# Replacements in a nanobody designed against KaiB

The target was the bacterial circadian clock protein KaiB: MQSQEKFRLKLYVTDHTLRSRQALVQLQRLCEEQFPNLYELEVVDVLEHPAEARAQRILATPTVVRELPHPIRRIIGDLADVDKVLAGLALHPETKDRGK

The starting nanobody, numbered sequentially along its chain, was: EVQLAESGGGLVEPGGSLRLSCAASGRLLSLIDAGWGRQAPGKQRELVATITSGGTTNYVDSVKGRFTISRDNAKNTVYLQMNSLKPEDTAVYYCNAVLRSGGRNYPLSWGQGTQVTVSS

Backbone model:
Amino acid sequence: MQSQEKFRLKLYVTDHTLRSRQALVQLQRLCEEQFPNLYELEVVDVLEHPAEARAQRILATPTVVRELPHPIRRIIGDLADVDKVLAGLALHPETKDRGK
Amino acid sequence: EVQLAESGGGLVEPGGSLRLSCAASGRLLSLIDAGWGRQAPGKQRELVATITSGGTTNYVDSVKGRFTISRDNAKNTVYLQMNSLKPEDTAVYYCNAVLRSGGRNYPLSWGQGTQVTVSS
């Protein structure tokens, strides 16, 4: 077994609207389909945690931040386009073959 | 580990009603958000109704006026009352929820779902 890094993700939202919940559903589905058991996901309401949102420079919601592995990556807005989310967060659904 | 268990599905004729229940298993729970999604054959899962800890509800347009989401915090249970059912409501219905633990919010995994079939 090789060392396996878990992705640590946070989804920043402003409130509990249908739009914010849909973003969560889309992100959760992507992670379960592409990275089962390889990720941790937390939802952060920026109104409940304004200091964290400021420190992370959250300018709009929804925003997804990959905190681990470093360096930190983020993507703002529509999470329905799987390829855009994967590219923006530098996530790879599988290791390329063992050298390919 | 906290699991969600959906129940209450079945076969119903158009215009009929069903009441779905979603119970969260486990010890003391502090659910902040909950909702119902559905997945029709050949389609992706979509969210249809949500309810906050304070009782604020939201619905997608296709179910507004026909579906009512509610919650019983003492029982850690979320309900979906579905009235005036149409064949296009046929789907497996899943509940979801966000658990608050240690000051942090974690989405729970989807349950196994409950089948709703609307046909004459």
């Amino acid at each position: 077994m090789q060392s396996q890094e878990k992705f640590r993700l946070k989804l920043y939202v402003t409130d509990h609207t249908l739009r914010s919940r849909q973003a969560l559903v889309q992100l959760q589905r992507l992670c379960e389909e592409q990275f089962p058991n390889l990720y941790e996901l937390e939802v952060v309401d920026v109104l409940e945690h304004p200091a964290e949102a400021r420190a992370q420079r959250i300018l709009a919601t929804p925003t997804v931040v990959r905190e681990l592995p470093h360096p930190i990556r983020r993507i703002i807005g529509d999470l329905a386009d799987v390829d855009k989310v994967l590219a923006g967060l530098a996530l790879h659904p599988e290791t390329k073959d063992r050298g390919k | 580990e906290v699991q969600l268990a959906e129940s209450g599905g079945g076969l119903v004729e158009p215009g009929g009603s069903l009441r779905l229940s979603c119970a969260a298993s486990g010890r003391l729970l502090s659910l902040i958000d909950a909702g119902w999604g559905r997945q029709a054959p050949g389609k992706q899962r979509e969210l249809v109704a949500t309810i906050t800890s304070g009782g604020t509800t939201n619905y997608v347009d296709s179910v507004k006026g026909r579906f009512t989401i509610s919650r019983d915090n003492a029982k850690n249970t979320v309900y979906l009352q579905m009235n005036s059912l149409k064949p296009e409501d046929t789907a497996v219905y899943y509940c979801n929820a966000v658990l608050r633990s240690g000051g942090r919010n974690y989405p729970l995994s989807w349950g196994q779902g409950t089948q709703v079939t609307v046909s004459s």

All structures and effects here were computed, with outcomes judged from the predicted interface rather than measured.

## p.Ala34Val/p.Asn105Asp

Nanobody Ala34, in CDR1, grazed KaiB Arg21, while Asn105, in CDR3, packed against KaiB Val43 and hydrogen-bonded to its backbone. I'd call this mutant a heavy loser for predicted binding. It had no reliable docked structure. Valine's branching may have crowded position 34, though the two effects could not be separated.

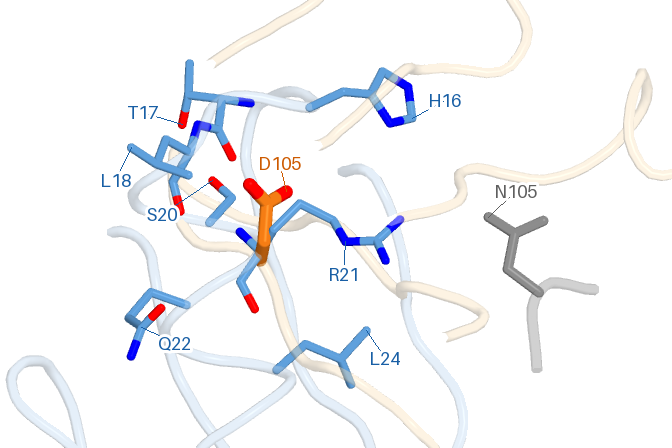
Nanobody p.Asn105Asp overlaid on the earlier pose, with KaiB His16, Arg21 and Leu24 among those drawn (old side chain gray, new orange, target blue). In every panel, a dashed line is a polar contact in that particular model; only those that persist from model to model count as bonds in the text.

## p.Asp33Ser/p.Val98Leu

In CDR1, Asp33 lay against KaiB His16 and Arg21, hydrogen-bonding to the first and forming a salt bridge with the second. CDR3 Val98 brushed KaiB Arg21 and Leu24. With the starting design as the baseline, predicted affinity fell sharply. No convincing complex emerged, and one possibility is that the longer leucine did not fit.

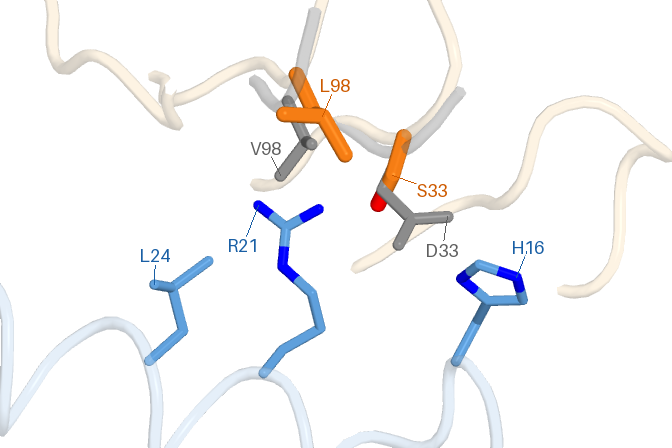
p.Asp33Ser/p.Val98Leu superimposed on the earlier pose, beside KaiB His16, Arg21 and Leu24.

## p.Asp33Glu/p.Arg104Leu

This mutant lengthened Asp33, the partner of KaiB His16 and Arg21, and replaced CDR3 Arg104, which formed a salt bridge with KaiB Glu42 near the like-charged Lys10. The consequence for modelled complex formation was a large loss. The binding mode was left uncertain. Glutamate may have overreached, and leucine cannot pair with an acid.

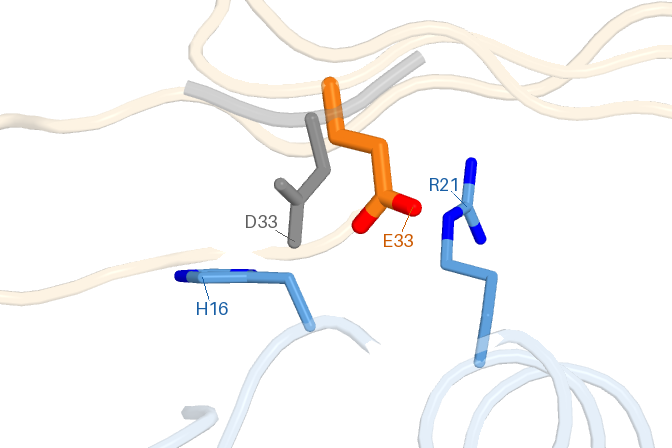
p.Asp33Glu with KaiB His16 and Arg21.

## p.Arg104Lys/p.Pro107Met

Nanobody Arg104 paired with KaiB Glu42, and CDR3 Pro107 sat against the target's hydrophobic Leu24, Leu41 and Val43. I'd rate the pair a major setback for predicted binding. The nanobody found no dependable position. Charge and hydrophobicity were both conserved, so arginine's geometry or proline's rigidity may have mattered.

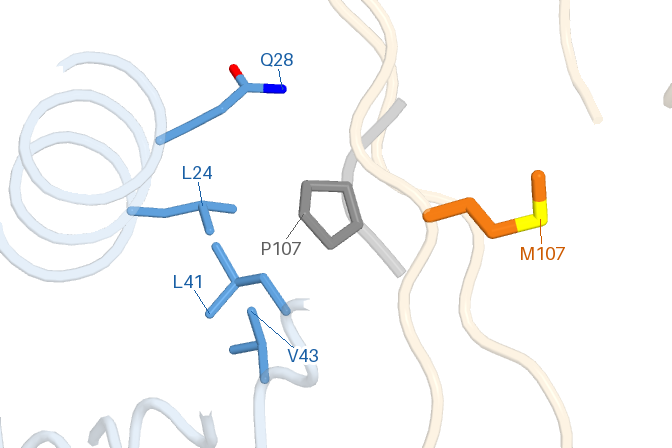
p.Pro107Met among KaiB Leu24, Gln28, Leu41 and Val43.

## p.Asp33Arg/p.Asn58Lys

Positive charges replaced nanobody Asp33, the salt-bridge partner of KaiB Arg21, and CDR2 Asn58, which rested on KaiB Leu18. Against the best design so far, expected affinity dropped steeply. There was no trustworthy structure to inspect, but repulsion from the target's Arg21 is a plausible cause.

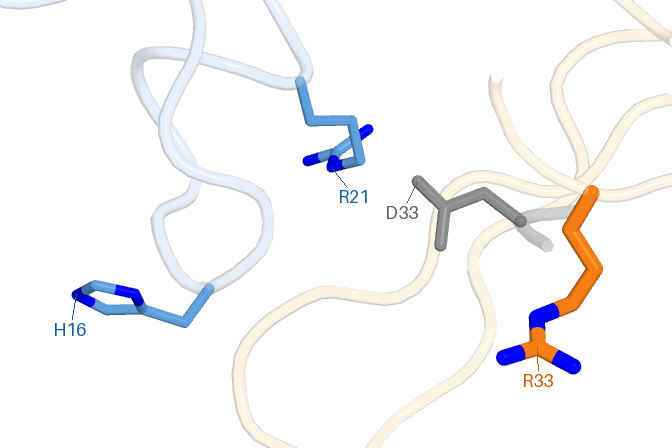
p.Asp33Arg next to KaiB His16 and Arg21.

## p.Asn58Ser/p.Arg104Tyr

Nanobody Asn58 touched KaiB Leu18, and Arg104 made the ion pair with KaiB Glu42. For predicted complex formation, the result was a severe loss. Docking was inconclusive. Tyrosine could not supply the charge that suited Glu42, and the shorter serine may have covered Leu18 less well.

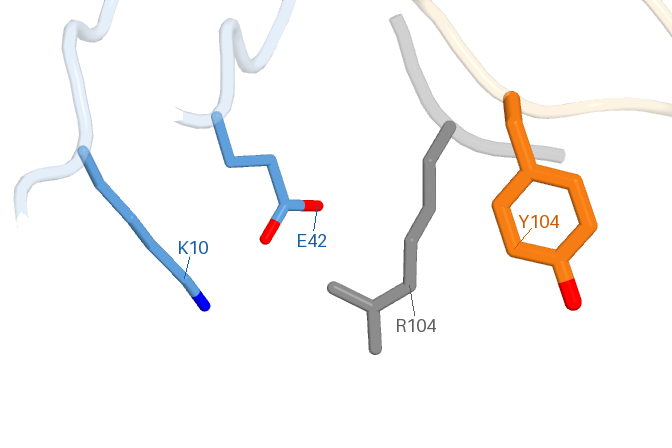
p.Arg104Tyr near KaiB Lys10 and Glu42.

## p.Gly103Asp/p.Ser109Asn

Both CDR3 residues were peripheral, with Gly103 just reaching KaiB His49 and Ser109 just reaching KaiB Gln28. I'd put this mutant far behind in modelled binding. It gave no credible complex, which such faint contacts do not explain. The loop may have needed a backbone turn that glycine makes easily.

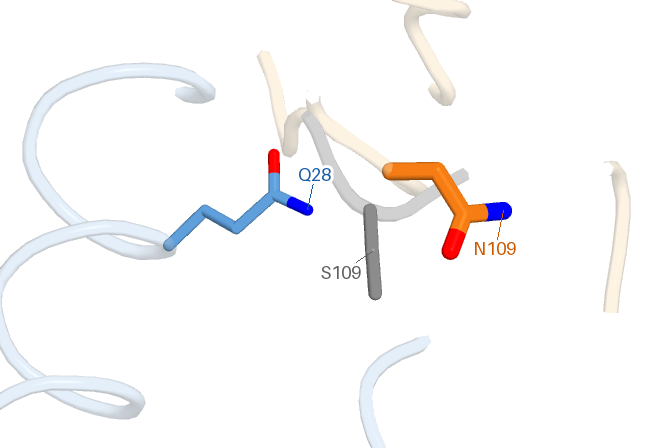
p.Ser109Asn placed on the earlier pose, by KaiB Gln28.

## p.Tyr59Met/p.Pro107Glu

CDR2 Tyr59 skimmed KaiB Leu18, while Pro107 occupied the target patch of Leu24, Leu41 and Val43. Relative to the best design so far, predicted affinity was much lower. No placement was convincing. Pressing a carboxylate against hydrophobic side chains costs it its water, so Glu107 is the likelier suspect.

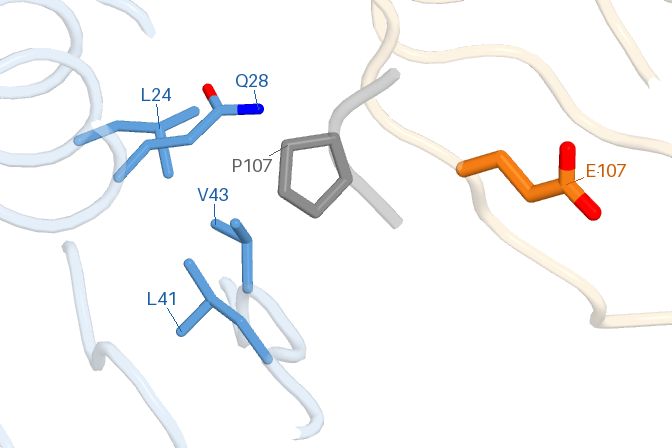
p.Pro107Glu overlaid on the earlier pose, facing KaiB Leu24, Gln28, Leu41 and Val43.

## p.Ala34His/p.Tyr59Arg

Nanobody Ala34 and Tyr59 had only glancing contacts, with KaiB Arg21 and Leu18 respectively. The computed effect on complex formation was a large loss, and the orientation was unresolved. Histidine, like valine earlier, may have been too bulky at position 34, or losing the tyrosine ring may have disturbed the nanobody itself.

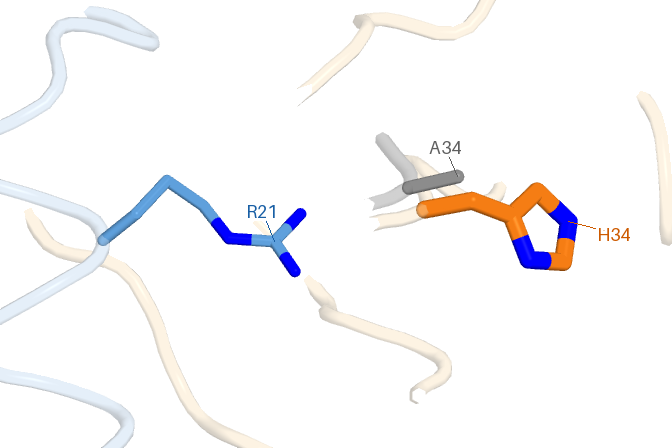
p.Ala34His superimposed on the earlier pose, near KaiB Arg21.

## p.Asp33Ser/p.Asn105Asp

Two previously tried replacements were combined, at nanobody Asp33, which engaged KaiB His16 and Arg21, and Asn105, which bonded to the backbone of KaiB Val43. I'd call this one a winner for predicted binding, and it became the best design so far.

Ser33 packed against both His16 and Arg21 and hydrogen-bonded to Arg21, so the salt bridge proved dispensable here. Asp105 kept its packing and backbone-to-backbone bond with Val43, although it lost the other hydrogen bond and sat near the like-charged KaiB Glu48. Nanobody Pro107 traded contact with KaiB Val43 for Gln28.

These contacts do not readily explain the gain. Each replacement had fared badly with another partner, suggesting either that nanobody Val34 and Leu98 caused those losses or that Ser33 and Asp105 worked only together.

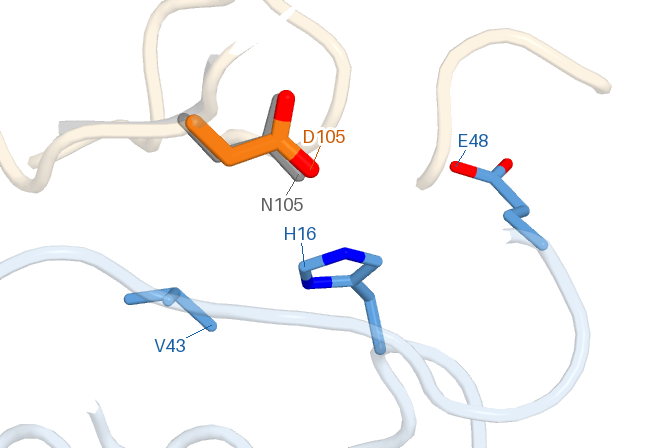
p.Asn105Asp with KaiB His16, Val43 and Glu48.

## p.Tyr59Phe/p.Arg100Met

Nanobody Tyr59 lightly touched KaiB Leu18, and CDR3 Arg100 formed a salt bridge with KaiB Glu48. With the new best design as the baseline, predicted affinity fell a long way.

Phe59 kept the light contact, but Met100 had no consistent partner. Elsewhere in the nanobody, Ser33 stopped packing against KaiB Arg21, Pro107 regained KaiB Val43, and Asp105 moved away from Glu48. Losing the salt bridge is the most direct explanation, though the missing tyrosine hydroxyl could also have counted.

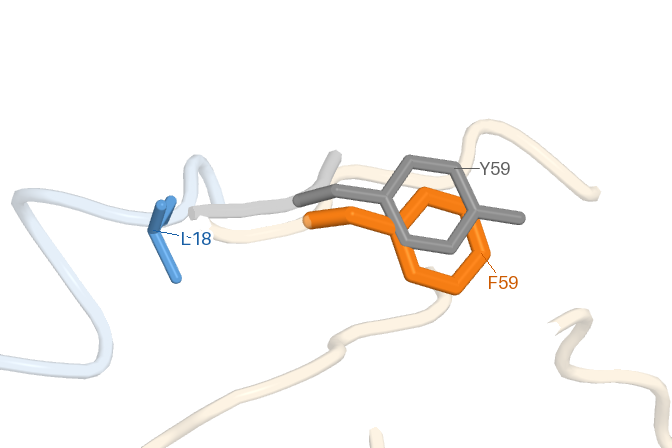
p.Tyr59Phe beside KaiB Leu18.

## p.Arg100Leu/p.Tyr106Trp

Within CDR3, Arg100 paired with KaiB Glu48 and Tyr106 lay against KaiB Glu42. Modelled complex formation suffered badly, with no reliable arrangement of the two proteins. Leucine removed the charge facing Glu48, and the larger tryptophan ring may have crowded the target's strand.

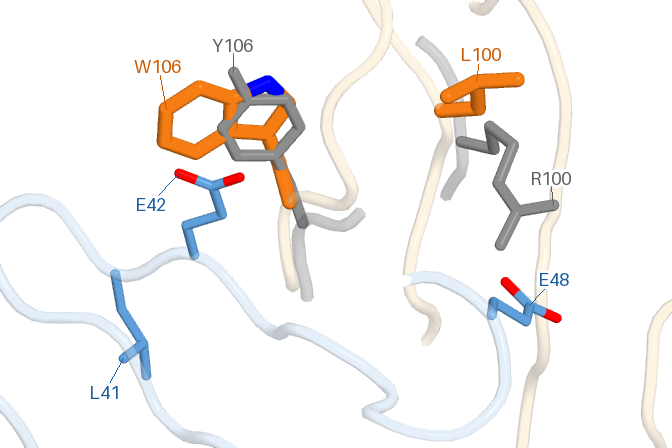
p.Arg100Leu/p.Tyr106Trp with KaiB Leu41, Glu42 and Glu48.

## p.Tyr59Lys/p.Asp105Leu

Nanobody Tyr59 grazed KaiB Leu18, while Asp105 held the backbone bond to KaiB Val43, close to Glu48. I'd call the mutant a loser by a wide margin in predicted binding. It did not dock convincingly. Leucine removed a charge repulsion and could in principle keep a backbone bond, so its bulk, or the lost ring at position 59, may have been the problem.

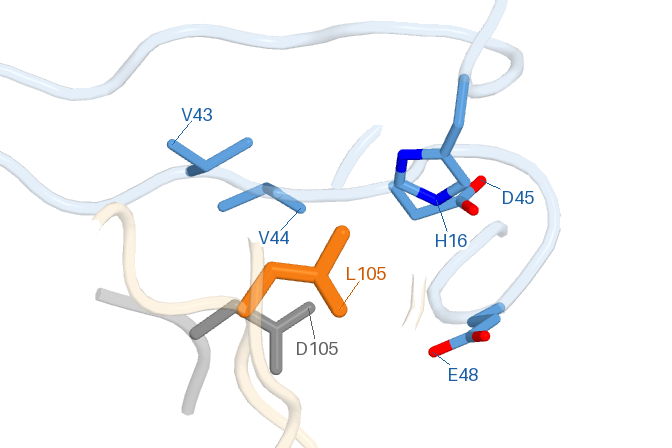
p.Asp105Leu near KaiB Val43, Val44, Asp45 and Glu48.

## p.Ser33Gly/p.Tyr59Phe

Nanobody Ser33 packed against KaiB His16 and Arg21 and hydrogen-bonded to the latter, while Tyr59 sat at the edge of KaiB Leu18. Compared with the best design so far, expected affinity was far lower. The complex was poorly defined. Glycine has no side chain to offer Arg21 and may have loosened CDR1, but Phe59 had now appeared in two losing mutants as well.

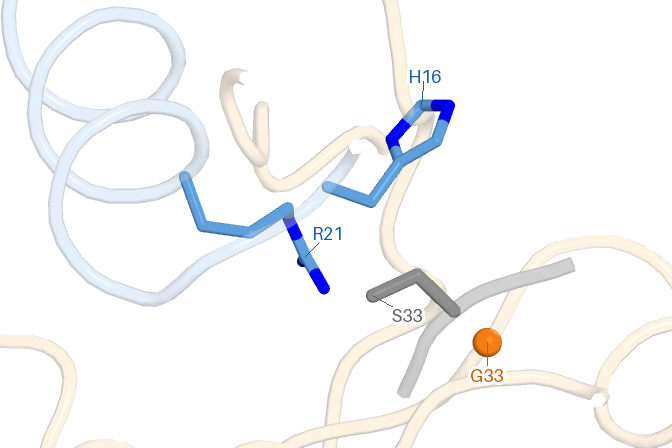
p.Ser33Gly overlaid on the earlier pose, with KaiB His16 and Arg21.

## p.Val98Ser/p.Arg100Tyr

In the best design so far, Val98 packed against KaiB Arg21 and Arg100 paired with KaiB Glu48. The consequence for predicted complex formation was a steep loss. No believable binding mode appeared. Serine offered less nonpolar surface and tyrosine no charge, so two contacts may have weakened at once.

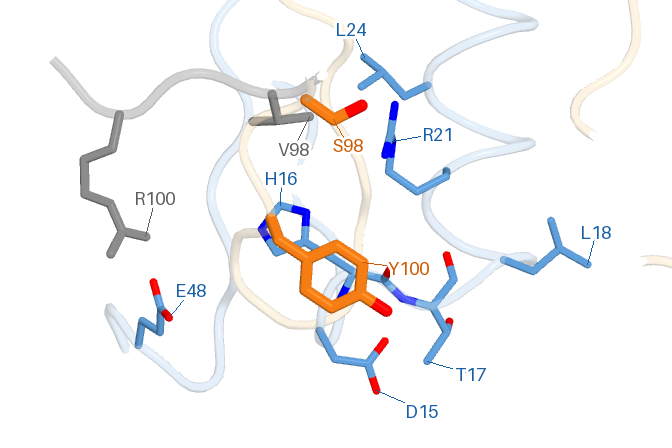
p.Val98Ser/p.Arg100Tyr placed on the earlier pose, with KaiB His16, Arg21, Leu24 and Glu48 among those drawn.

## p.Arg100Thr/p.Asp105Phe

Nanobody Arg100 and Asp105 both lay near KaiB Glu48, one attracted and one repelled, and Asp105 also bonded to KaiB Val43. I'd judge this a big step down in modelled binding. Its docking was unreliable. Threonine could not replace the salt bridge, and phenylalanine may have been too large beside the target's strand.

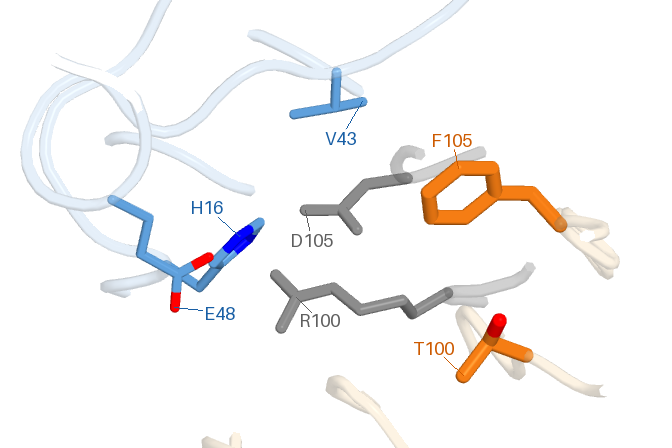
p.Arg100Thr/p.Asp105Phe with KaiB His16, Val43 and Glu48.

## p.Ala97Val/p.Pro107Gly

In CDR3, Ala97 made marginal contact with KaiB Arg21, and Pro107 packed against KaiB Leu24, Gln28 and Leu41. Against the best design so far, predicted affinity declined sharply.

The nanobody shifted on the target. Val97 only brushed Arg21 and Gln28, and Gly107 exchanged proline's packing for a backbone hydrogen bond with Leu41. In CDR1, Ile32 lost its packing with KaiB His16, and Ser33 with both His16 and Arg21. Glycine has the backbone NH that proline lacks, but the new bond apparently did not make up for the lost packing.

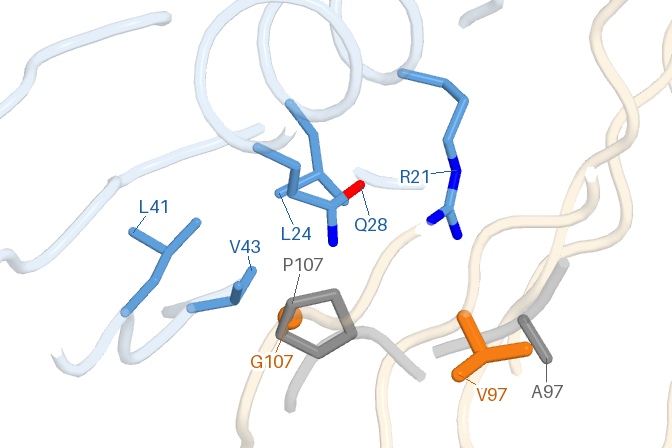
p.Ala97Val/p.Pro107Gly with KaiB Arg21, Leu24, Gln28, Leu41 and Val43.

## p.Asn58Asp/p.Leu99Glu

Nanobody Asn58 rested on KaiB Leu18, while CDR3 Leu99 had no lasting contact with the target. The computed effect on complex formation was a gain, and both replacements joined the best design so far.

Asp58 still packed against Leu18, and Glu99 still had no steady partner. Nanobody Arg104 gained a salt bridge with KaiB Glu52 and moved away from KaiB Arg8, while Ser33 lost its packing with KaiB His16. The benefit may have been indirect, through a repositioned CDR3 or added negative charge, and neither replacement can be credited alone.

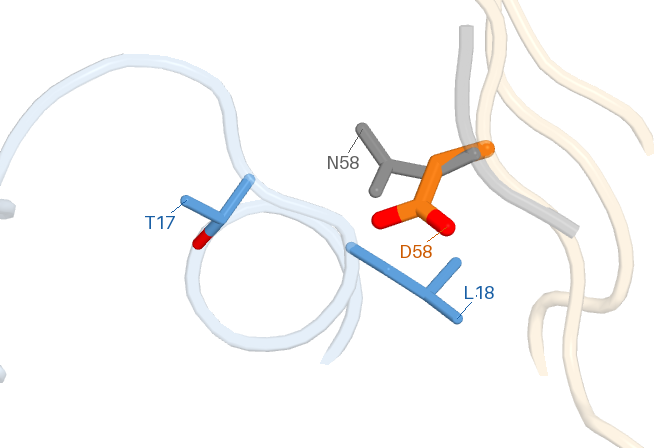
p.Asn58Asp beside KaiB Thr17 and Leu18.

## p.Ile32Pro/p.Thr56Ile

CDR1 Ile32 packed against KaiB His16, and CDR2 Thr56 had no regular target contact. I'd call this mutant neutral for predicted binding, and it was not kept. Pro32 only grazed His16 and Ile56 remained out of contact, suggesting that close packing there was not essential.

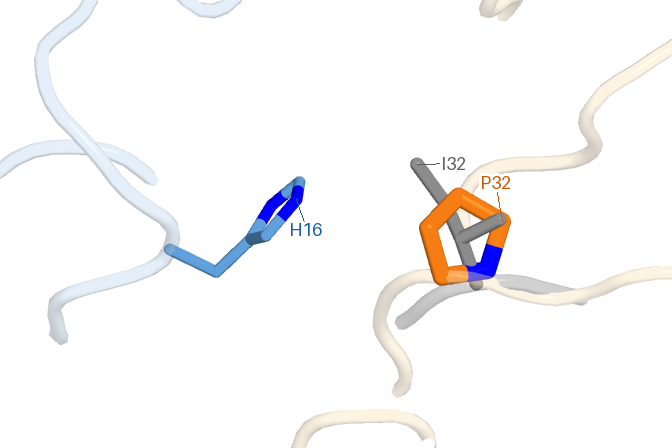
p.Ile32Pro next to KaiB His16.

## The resulting design and what KaiB favored

The overall best carried p.Asp33Ser/p.Asn58Asp/p.Leu99Glu/p.Asn105Asp. Its predicted binding was far better than the starting design's, although the modelled interface was only moderately confident.

Its sequence was: EVQLAESGGGLVEPGGSLRLSCAASGRLLSLISAGWGRQAPGKQRELVATITSGGTTDYVDSVKGRFTISRDNAKNTVYLQMNSLKPEDTAVYYCNAVERSGGRDYPLSWGQGTQVTVSS

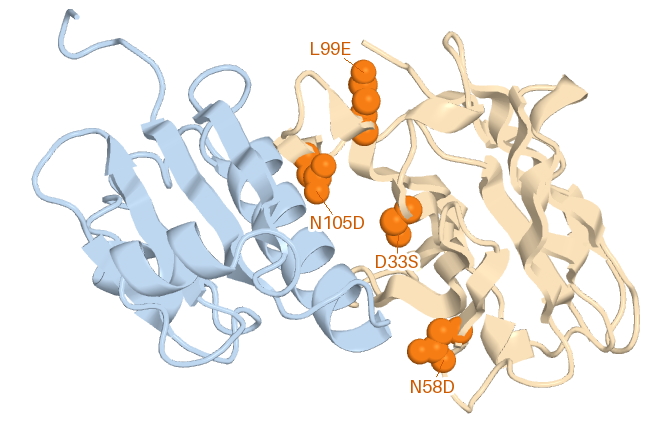
The whole final complex, with KaiB pale blue, the nanobody pale orange and the changed side chains as orange spheres.

On KaiB's helical surface, the predictions favored surrounding Arg21 with modest side chains: nanobody Ser33 and Asn96 for hydrogen bonds, and Thr50 and Val98 for packing. Framework Leu47 and Trp110 covered KaiB Val25, with Trp110 also hydrogen-bonding to Gln28, while nanobody Leu47, Asp58 and Val60 covered KaiB Leu18.

Along the target's strand, they favored a small polar residue at nanobody position 105, its backbone bonded to KaiB Val43, and a compact, rigid Pro107 against KaiB Leu24, Gln28 and Leu41. The target's acids were best met by arginines, with nanobody Arg100 facing Glu48 and Arg104 facing Glu42 and Glu52.

Because every mutant carried two replacements, the warnings are inferences. The predictions argued against replacing either arginine, Pro107, Tyr59 or Gly103, against long side chains or glycine at nanobody position 33, and against extra bulk at 34, 98 or 105.